The target is a DUF4160 domain-containing protein from Acetobacteraceae.

Target sequence: MPTVLRFAGFRVVIYPNDHHPAHVHVIGGDGEAVFVIGKPARLIRSTGLSARDITTAQDVIEKNAEKLIQEWSAIHGNRN

Starting nanobody, numbered sequentially along the chain: QVQLVESGGGSVQAGGSLRLSCAASGSTLNYYMVAWFRQAPGKGREGVAVILNRAFYADAVKGRFTISQDNAKNTLYLQMNSLKPEDTAMYYCAAVTLEDMRRPNMKEEEYAYWGQGTQVTVSS

Here is the predicted structure of the unmutated complex.
Amino acid sequence: MPTVLRFAGFRVVIYPNDHHPAHVHVIGGDGEAVFVIGKPARLIRSTGLSARDITTAQDVIEKNAEKLIQEWSAIHGNRN
Amino acid sequence: QVQLVESGGGSVQAGGSLRLSCAASGSTLNYYMVAWFRQAPGKGREGVAVILNRAFYADAVKGRFTISQDNAKNTLYLQMNSLKPEDTAMYYCAAVTLEDMRRPNMKEEEYAYWGQGTQVTVSS
Repeated sequence: MPTVLRFAGFRVVIYPNDHHPAHVHVIGGDGEAVFVIGKPARLIRSTGLSARDITTAQDVIEKNAEKLIQEWSAIHGNRN
Repeated sequence: QVQLVESGGGSVQAGGSLRLSCAASGSTLNYYMVAWFRQAPGKGREGVAVILNRAFYADAVKGRFTISQDNAKNTLYLQMNSLKPEDTAMYYCAAVTLEDMRRPNMKEEEYAYWGQGTQVTVSS
């Protein structure tokens, strides 16, 4: 799986067979959250993560939104 | 490895303002959680402010201090307004990688990289 960033024991993953809008999966041992990449990052769904972990993930994604969009485009092309 | 160098300290009268800078080199601050700490003479080093994307502050400085990060300059700032004599301290910039961080916090032991500090002295 293409891990594009790591933080606080989580992996940020972009799956190669996915759909618009550009989004990432944040994966930890206890669960997962999915965010649309941007500023602000928009939470689509989550399971098994605390509110604190979701807030931290949102902050990390927003901090690195430009890099994450680049990674999305490299995997899926420039079709957003 | 990131290297951190603080500047902007000095002496100021109570009620005054200072802006501290922390210039980073060797790596981009985008991959770090960064914070300001301070240490008054004879006391332990305490957290002042931390930024990942949003910021939070020690109670003693809320509403008076603002942490910010300029990615183009790879520099962390601390704007200090309405300064009080109890703000007198050596101020330190600190960082930990996103990969090695545990959560946003102001615990000294959670930060791996430190500058040498800049002195702030606030007189009555």

All structures here are computed, as is every judgement that a mutation raises, lowers or preserves binding; nothing was measured.

With glutamine in place of the binder's Glu99, in CDR3, binding is predicted to be reduced. Both side chains rest against target Arg6, so the likely loss is the attraction between an acid and that arginine. The starting nanobody remains the best design so far.

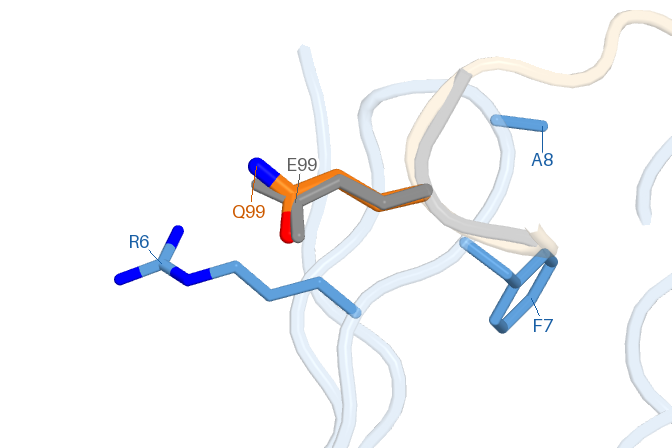
Glutamine in place of Glu99 near target Arg6, with the old side chain gray, the new one orange and target residues blue. Only one of the repeated predictions is pictured each time, with dashes for its possible hydrogen bonds; the text goes by what most predictions agree on, which may be fewer bonds.

The candidate with glycine in place of Leu52, in CDR2, is expected to lose much of its affinity. The leucine lies against Asp59, Val60 and Lys63 on a target helix, and its backbone hydrogen-bonds to Lys63. Glycine yields no reliable model of the complex, plausibly because it leaves that surface uncovered and loosens the loop.

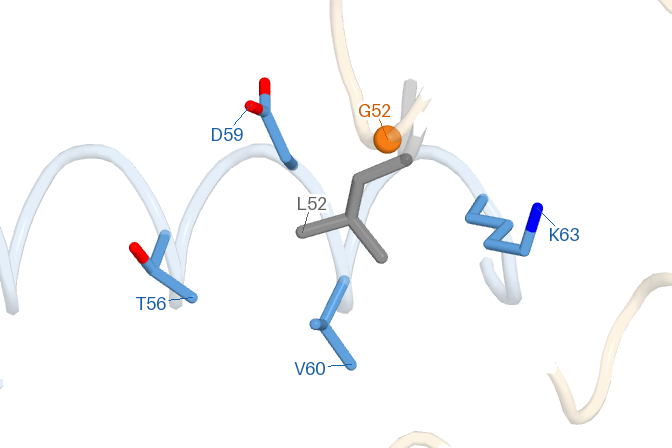
Glycine in place of Leu52, overlaid on the earlier pose beside target Asp59, Val60 and Lys63.

Under leucine in place of CDR2's Arg54, the modelled interaction is strongly disfavoured. The arginine forms a salt bridge with target Asp59 and a hydrogen bond with target Gln58. A leucine side chain can supply neither, which may be why the binder finds no convincing placement.

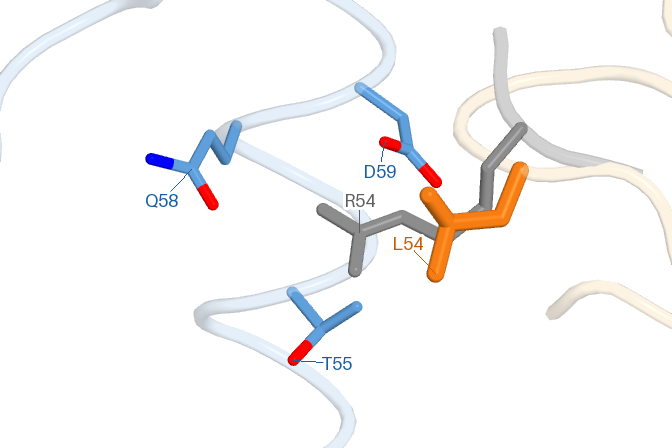
Leucine in place of Arg54, overlaid on the earlier pose near target Gln58 and Asp59.

Bearing lysine in place of Asn30, glutamine in place of Tyr32 and lysine in place of Asn53, the binder is predicted to bind far more weakly. Originally, Asn30 grazes target Lys63 and Asn64, the Tyr32 backbone bonds to target Lys63, and Asn53 bonds to target Glu62. The new lysines may be unwelcome near the target's own, but the pose is uncertain and no single mutation can be blamed.

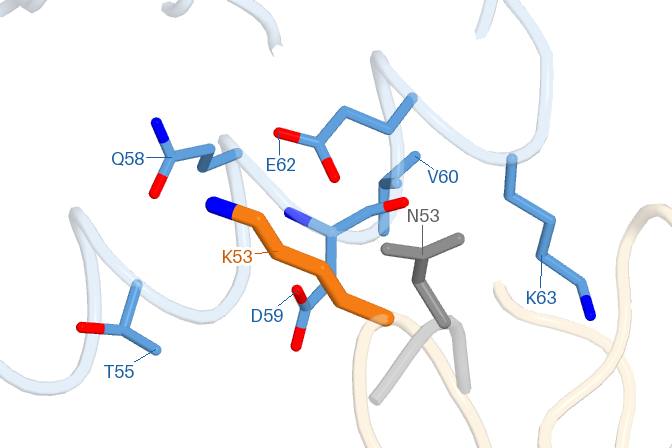
Lysine in place of Asn53, overlaid on the earlier pose near target Asp59, Glu62 and Lys63.

Predicted affinity after arginine in place of Pro104, proline in place of Met106 and glutamine in place of Glu110 is greatly reduced. Of these CDR3 residues, only Pro104 reaches the target, brushing Thr56. Moving a proline could reshape the loop, though no dependable structure emerges to show it.

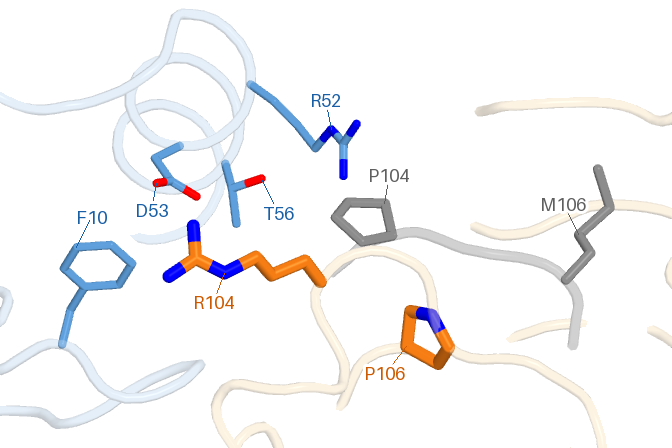
Arginine in place of Pro104 and proline in place of Met106, overlaid on the earlier pose near target Arg52 and Thr56.

With serine in place of Asn53, in CDR2, computed binding is enhanced. Serine keeps the contact with target Asp59 and the hydrogen bond to target Glu62, and now also nestles against that glutamate. A shorter polar side chain seems to fit the helix more closely. This becomes the best design so far.

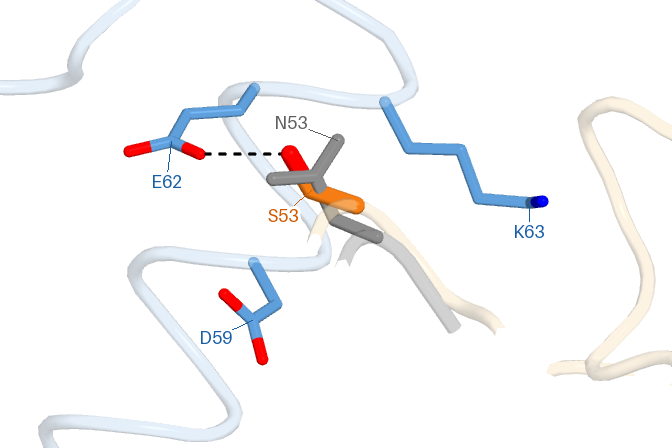
Serine in place of Asn53 beside target Asp59, Glu62 and Lys63.

The candidate with aspartate in place of Leu29, glutamate in place of Tyr32 and phenylalanine in place of Leu98 is expected to lose affinity heavily, and cannot be placed with confidence. Leu29 and Tyr32 lie by target Lys63, while Leu98 sits against target Phe7 and Val60 and bonds backbone to backbone with target Ala8. Any attraction between the new acids and Lys63 is apparently outweighed.

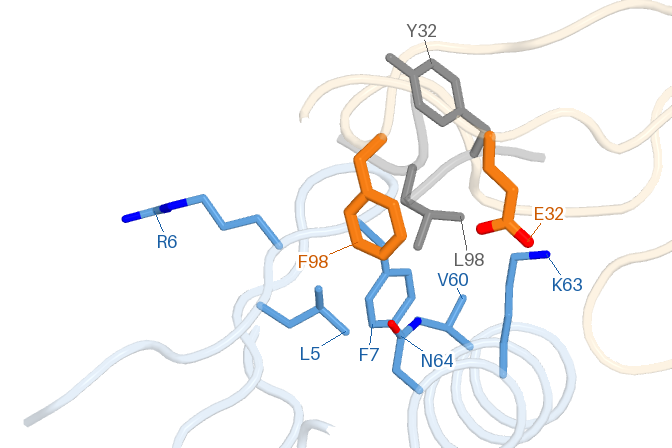
Phenylalanine in place of Leu98 and glutamate in place of Tyr32, overlaid on the earlier pose near target Phe7, Val60 and Lys63.

Under alanine in place of Leu29, leucine in place of Tyr31 and tyrosine in place of Leu98, the predicted interaction is heavily disfavoured, with no settled pose. The candidate removes the CDR1 ring that leans on target Lys67 and adds bulk by target Phe7 and Val60. Either could matter.

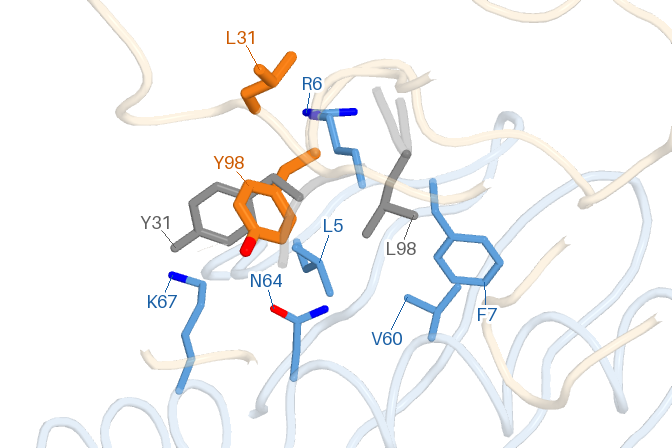
Tyrosine in place of Leu98 and leucine in place of Tyr31, overlaid on the earlier pose near target Phe7, Val60 and Lys67.

Bearing histidine in place of CDR3's Arg103, the binder is predicted to bind more strongly. The arginine holds a positive charge close to target Arg52. Histidine, usually neutral, lies against Arg52 and hydrogen-bonds to it, probably turning a repulsion into a useful contact. It joins Ser53 in the best design so far.

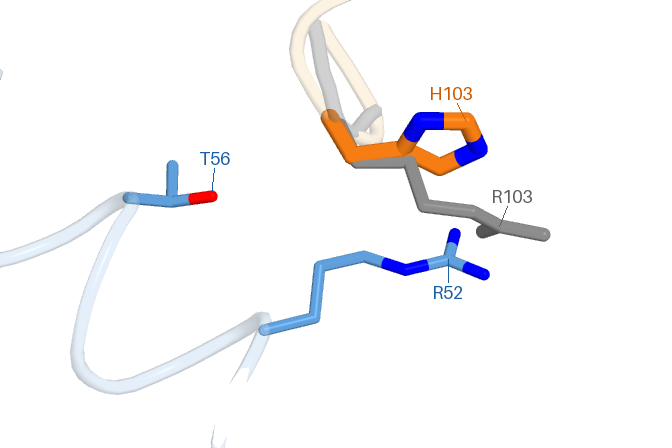
Histidine in place of Arg103 near target Arg52 and Thr56.

Computed affinity after serine in place of Thr28 is essentially unchanged. Neither side chain makes lasting contact with the target from this CDR1 position, and the mutation is not adopted here.

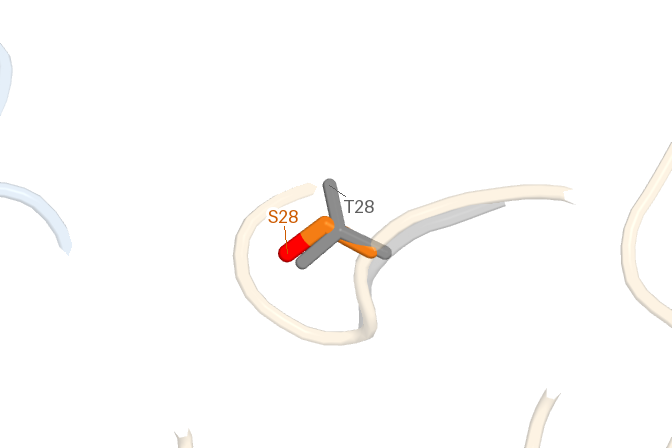
Serine in place of Thr28, with no target residue close enough to be drawn.

With arginine in place of Leu29, glutamate in place of Leu52 and asparagine in place of Phe56, predicted binding falls sharply and the pose becomes unreliable. Leu29 skims target Lys63, Leu52 covers target Asp59 and Val60, and Phe56 lies at the edge of Asp59. The arginine and glutamate could each meet a like charge, though their effects are not separable.

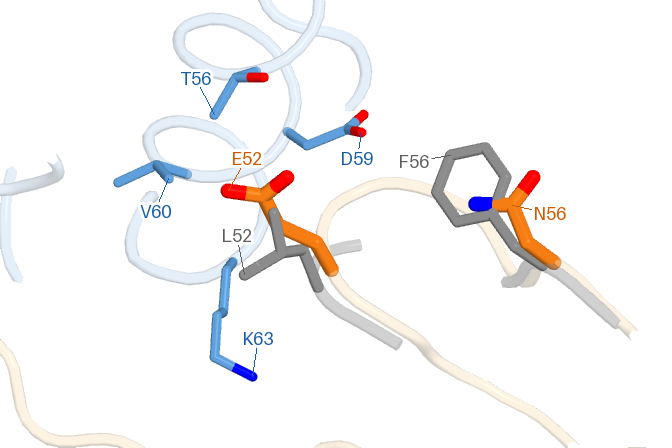
Glutamate in place of Leu52 and asparagine in place of Phe56, overlaid on the earlier pose near target Asp59 and Val60.

The candidate with methionine in place of CDR3's Arg102 is expected to lose a great deal of affinity, and gives no trustworthy complex. The arginine only brushes target Ala8, so its contacts do not explain the result.

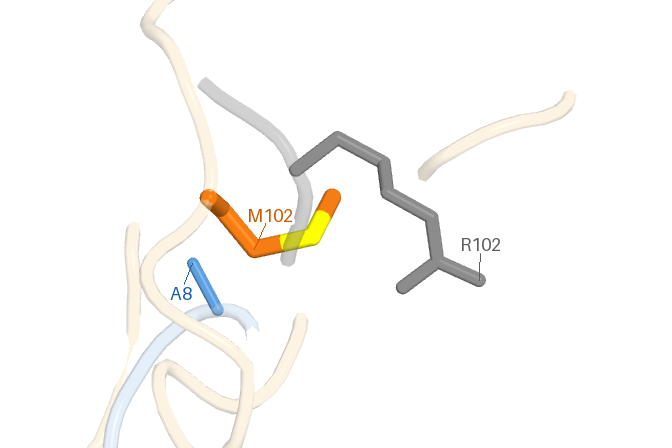
Methionine in place of Arg102, overlaid on the earlier pose near target Ala8.

Under phenylalanine in place of CDR1's Tyr31, the modelled interaction is strongly disfavoured, leaving the placement in doubt. The tyrosine rests on target Leu5 and Lys67. Only its hydroxyl is removed, which suggests that group matters, although no hydrogen bond to the target accounts for it.

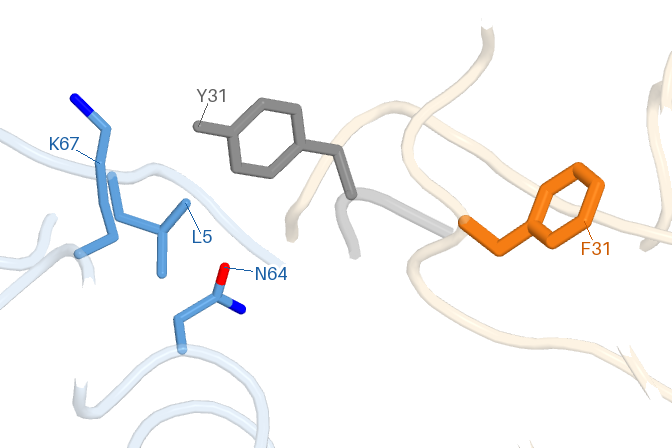
Phenylalanine in place of Tyr31, overlaid on the earlier pose near target Leu5, Asn64 and Lys67.

Bearing proline in place of CDR3's Leu98, the binder is predicted to bind much more weakly and has no secure pose. Proline constrains the backbone and lacks an amide hydrogen, so it may disrupt the pairing with target Ala8. It also has less reach toward target Phe7 and Val60.

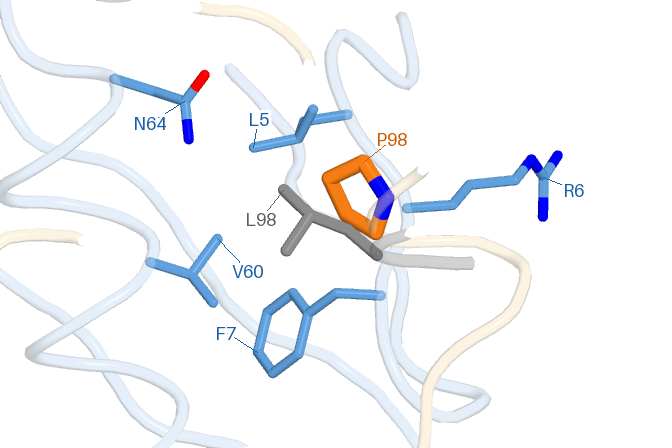
Proline in place of Leu98 near target Phe7 and Val60.

Predicted affinity after glutamate in place of the binder's Ser53 is much reduced. Serine touches target Asp59 and Glu62 and bonds to the latter. A longer, negatively charged side chain would probably be repelled by both, and no credible complex results.

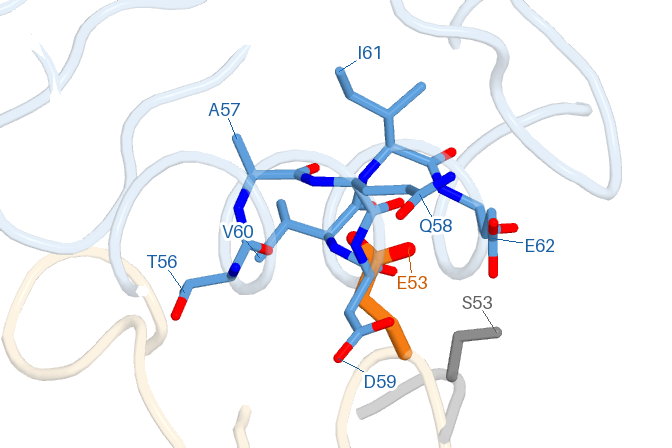
Glutamate in place of Ser53, overlaid on the earlier pose near target Asp59 and Glu62.

With lysine in place of Arg54, computed binding is about maintained. The salt bridge moves from target Asp59 to target Glu62, while the lysine still touches Asp59 and adds a backbone hydrogen bond to it. The binder's Leu52 also regains its backbone bond to target Lys63. Given the earlier result with leucine, positive charge appears to be what counts. Arg54 is retained.

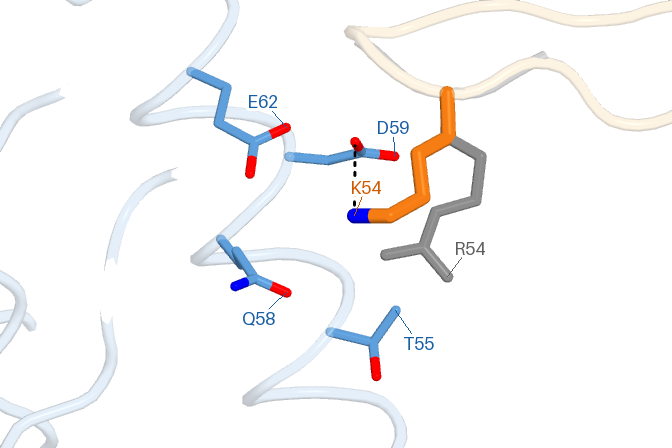
Lysine in place of Arg54 beside target Asp59 and Glu62.

The candidate with valine in place of Leu29, glycine in place of Leu52 and asparagine in place of Leu98 is expected to lose much affinity, with no dependable pose. It removes both leucines that cover target Val60 and shortens the one near target Lys63. Glycine at 52 already fared badly alone, so little can be concluded about the other two mutations.

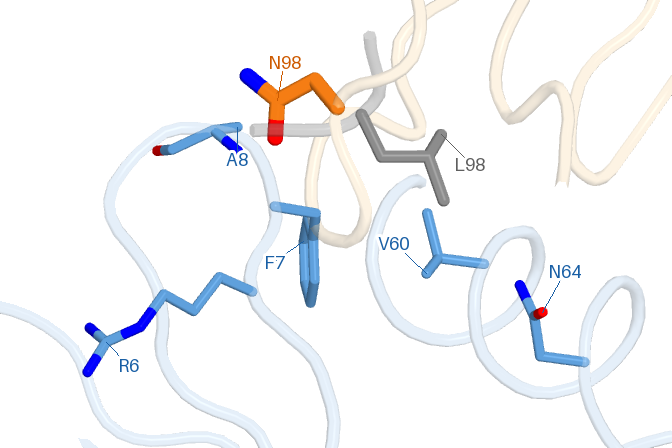
Asparagine in place of Leu98, overlaid on the earlier pose near target Phe7, Ala8 and Val60.

Under serine in place of Thr28, lysine in place of Phe56 and serine in place of Thr97, the predicted interaction is favoured. None of the new side chains steadily touches the target, and Phe56's glancing contact with target Asp59 disappears. However, the backbones of the binder's Leu29 and Leu52 gain hydrogen bonds to target Lys63, suggesting that the loops settle better. Ser28 alone made little difference, but credit cannot be assigned within the trio. All three enter the best design so far.

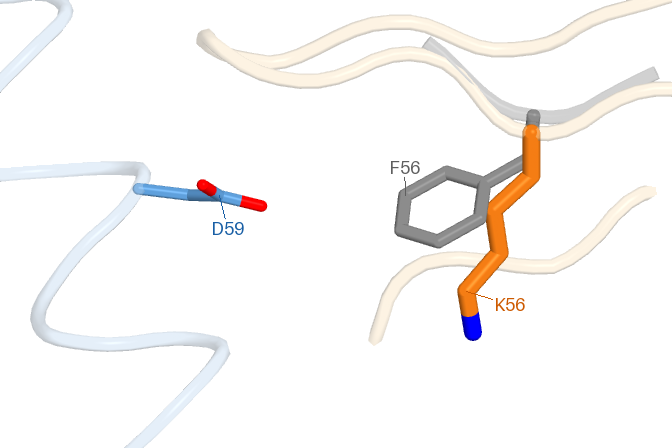
Lysine in place of Phe56 near target Asp59.

Bearing tyrosine in place of Leu98, the binder is predicted to bind far less strongly. Tyrosine keeps the contacts with target Phe7 and Ala8, but leaves Val60, presses on Lys63 and hydrogen-bonds to Lys63 and Asn64. Meanwhile the binder's Leu29 and Leu52 lose their backbone bonds to target Lys63, and its Asn30 loses one to target Asn64. The larger side chain seems to gain its bonds at its neighbours' expense, and Leu98 stays.

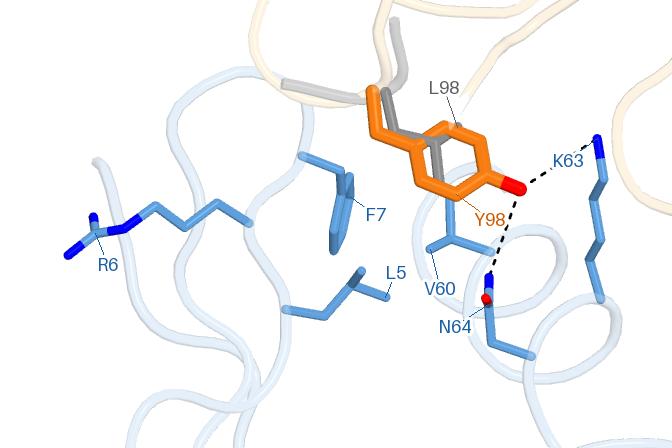
Tyrosine in place of Leu98 among target Phe7, Val60, Lys63 and Asn64.

The best design overall carries Ser28, Ser53, Lys56, Ser97 and His103. It is predicted to bind far better than the starting nanobody, with a confidently modelled interface.

Final sequence: QVQLVESGGGSVQAGGSLRLSCAASGSSLNYYMVAWFRQAPGKGREGVAVILSRAKYADAVKGRFTISQDNAKNTLYLQMNSLKPEDTAMYYCAAVSLEDMRHPNMKEEEYAYWGQGTQVTVSS

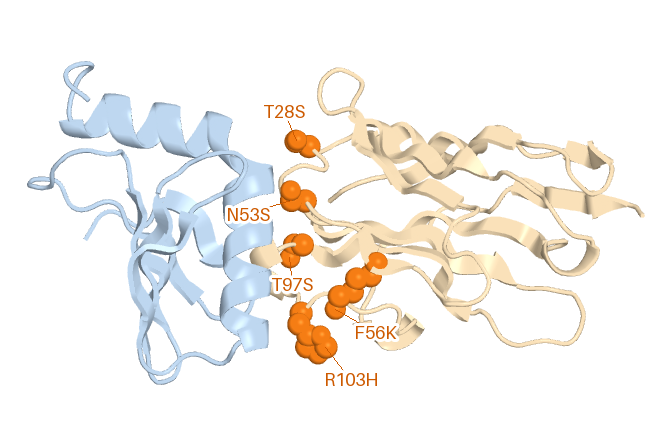
The whole final complex, with the target pale blue, the binder pale orange and the side chains that differ from the start as orange spheres.

The predictions favour a binder that spans the target's helical face and the neighbouring strand. Leucines at binder positions 52 and 98 cover target Val60, with Leu98 also meeting target Phe7 and pairing with the Ala8 backbone. Target Lys63 takes hydrogen bonds from the binder's framework Gln69 and its backbone at 29, 32 and 52, while target Asn64 bonds to the backbone at 30.

Facing target Asp59 and Glu62, the models prefer a small polar residue at 53 and a positive one at 54. They also favour glutamate at 99 by target Arg6, histidine at 103 by target Arg52, tyrosine at 31 on target Leu5 and Lys67, and keeping Arg102 despite its slight contact. They weigh against placing like charges together, stripping the side chain from 52, putting proline or tyrosine at 98, and any new contact that costs the backbone bonds around target Lys63.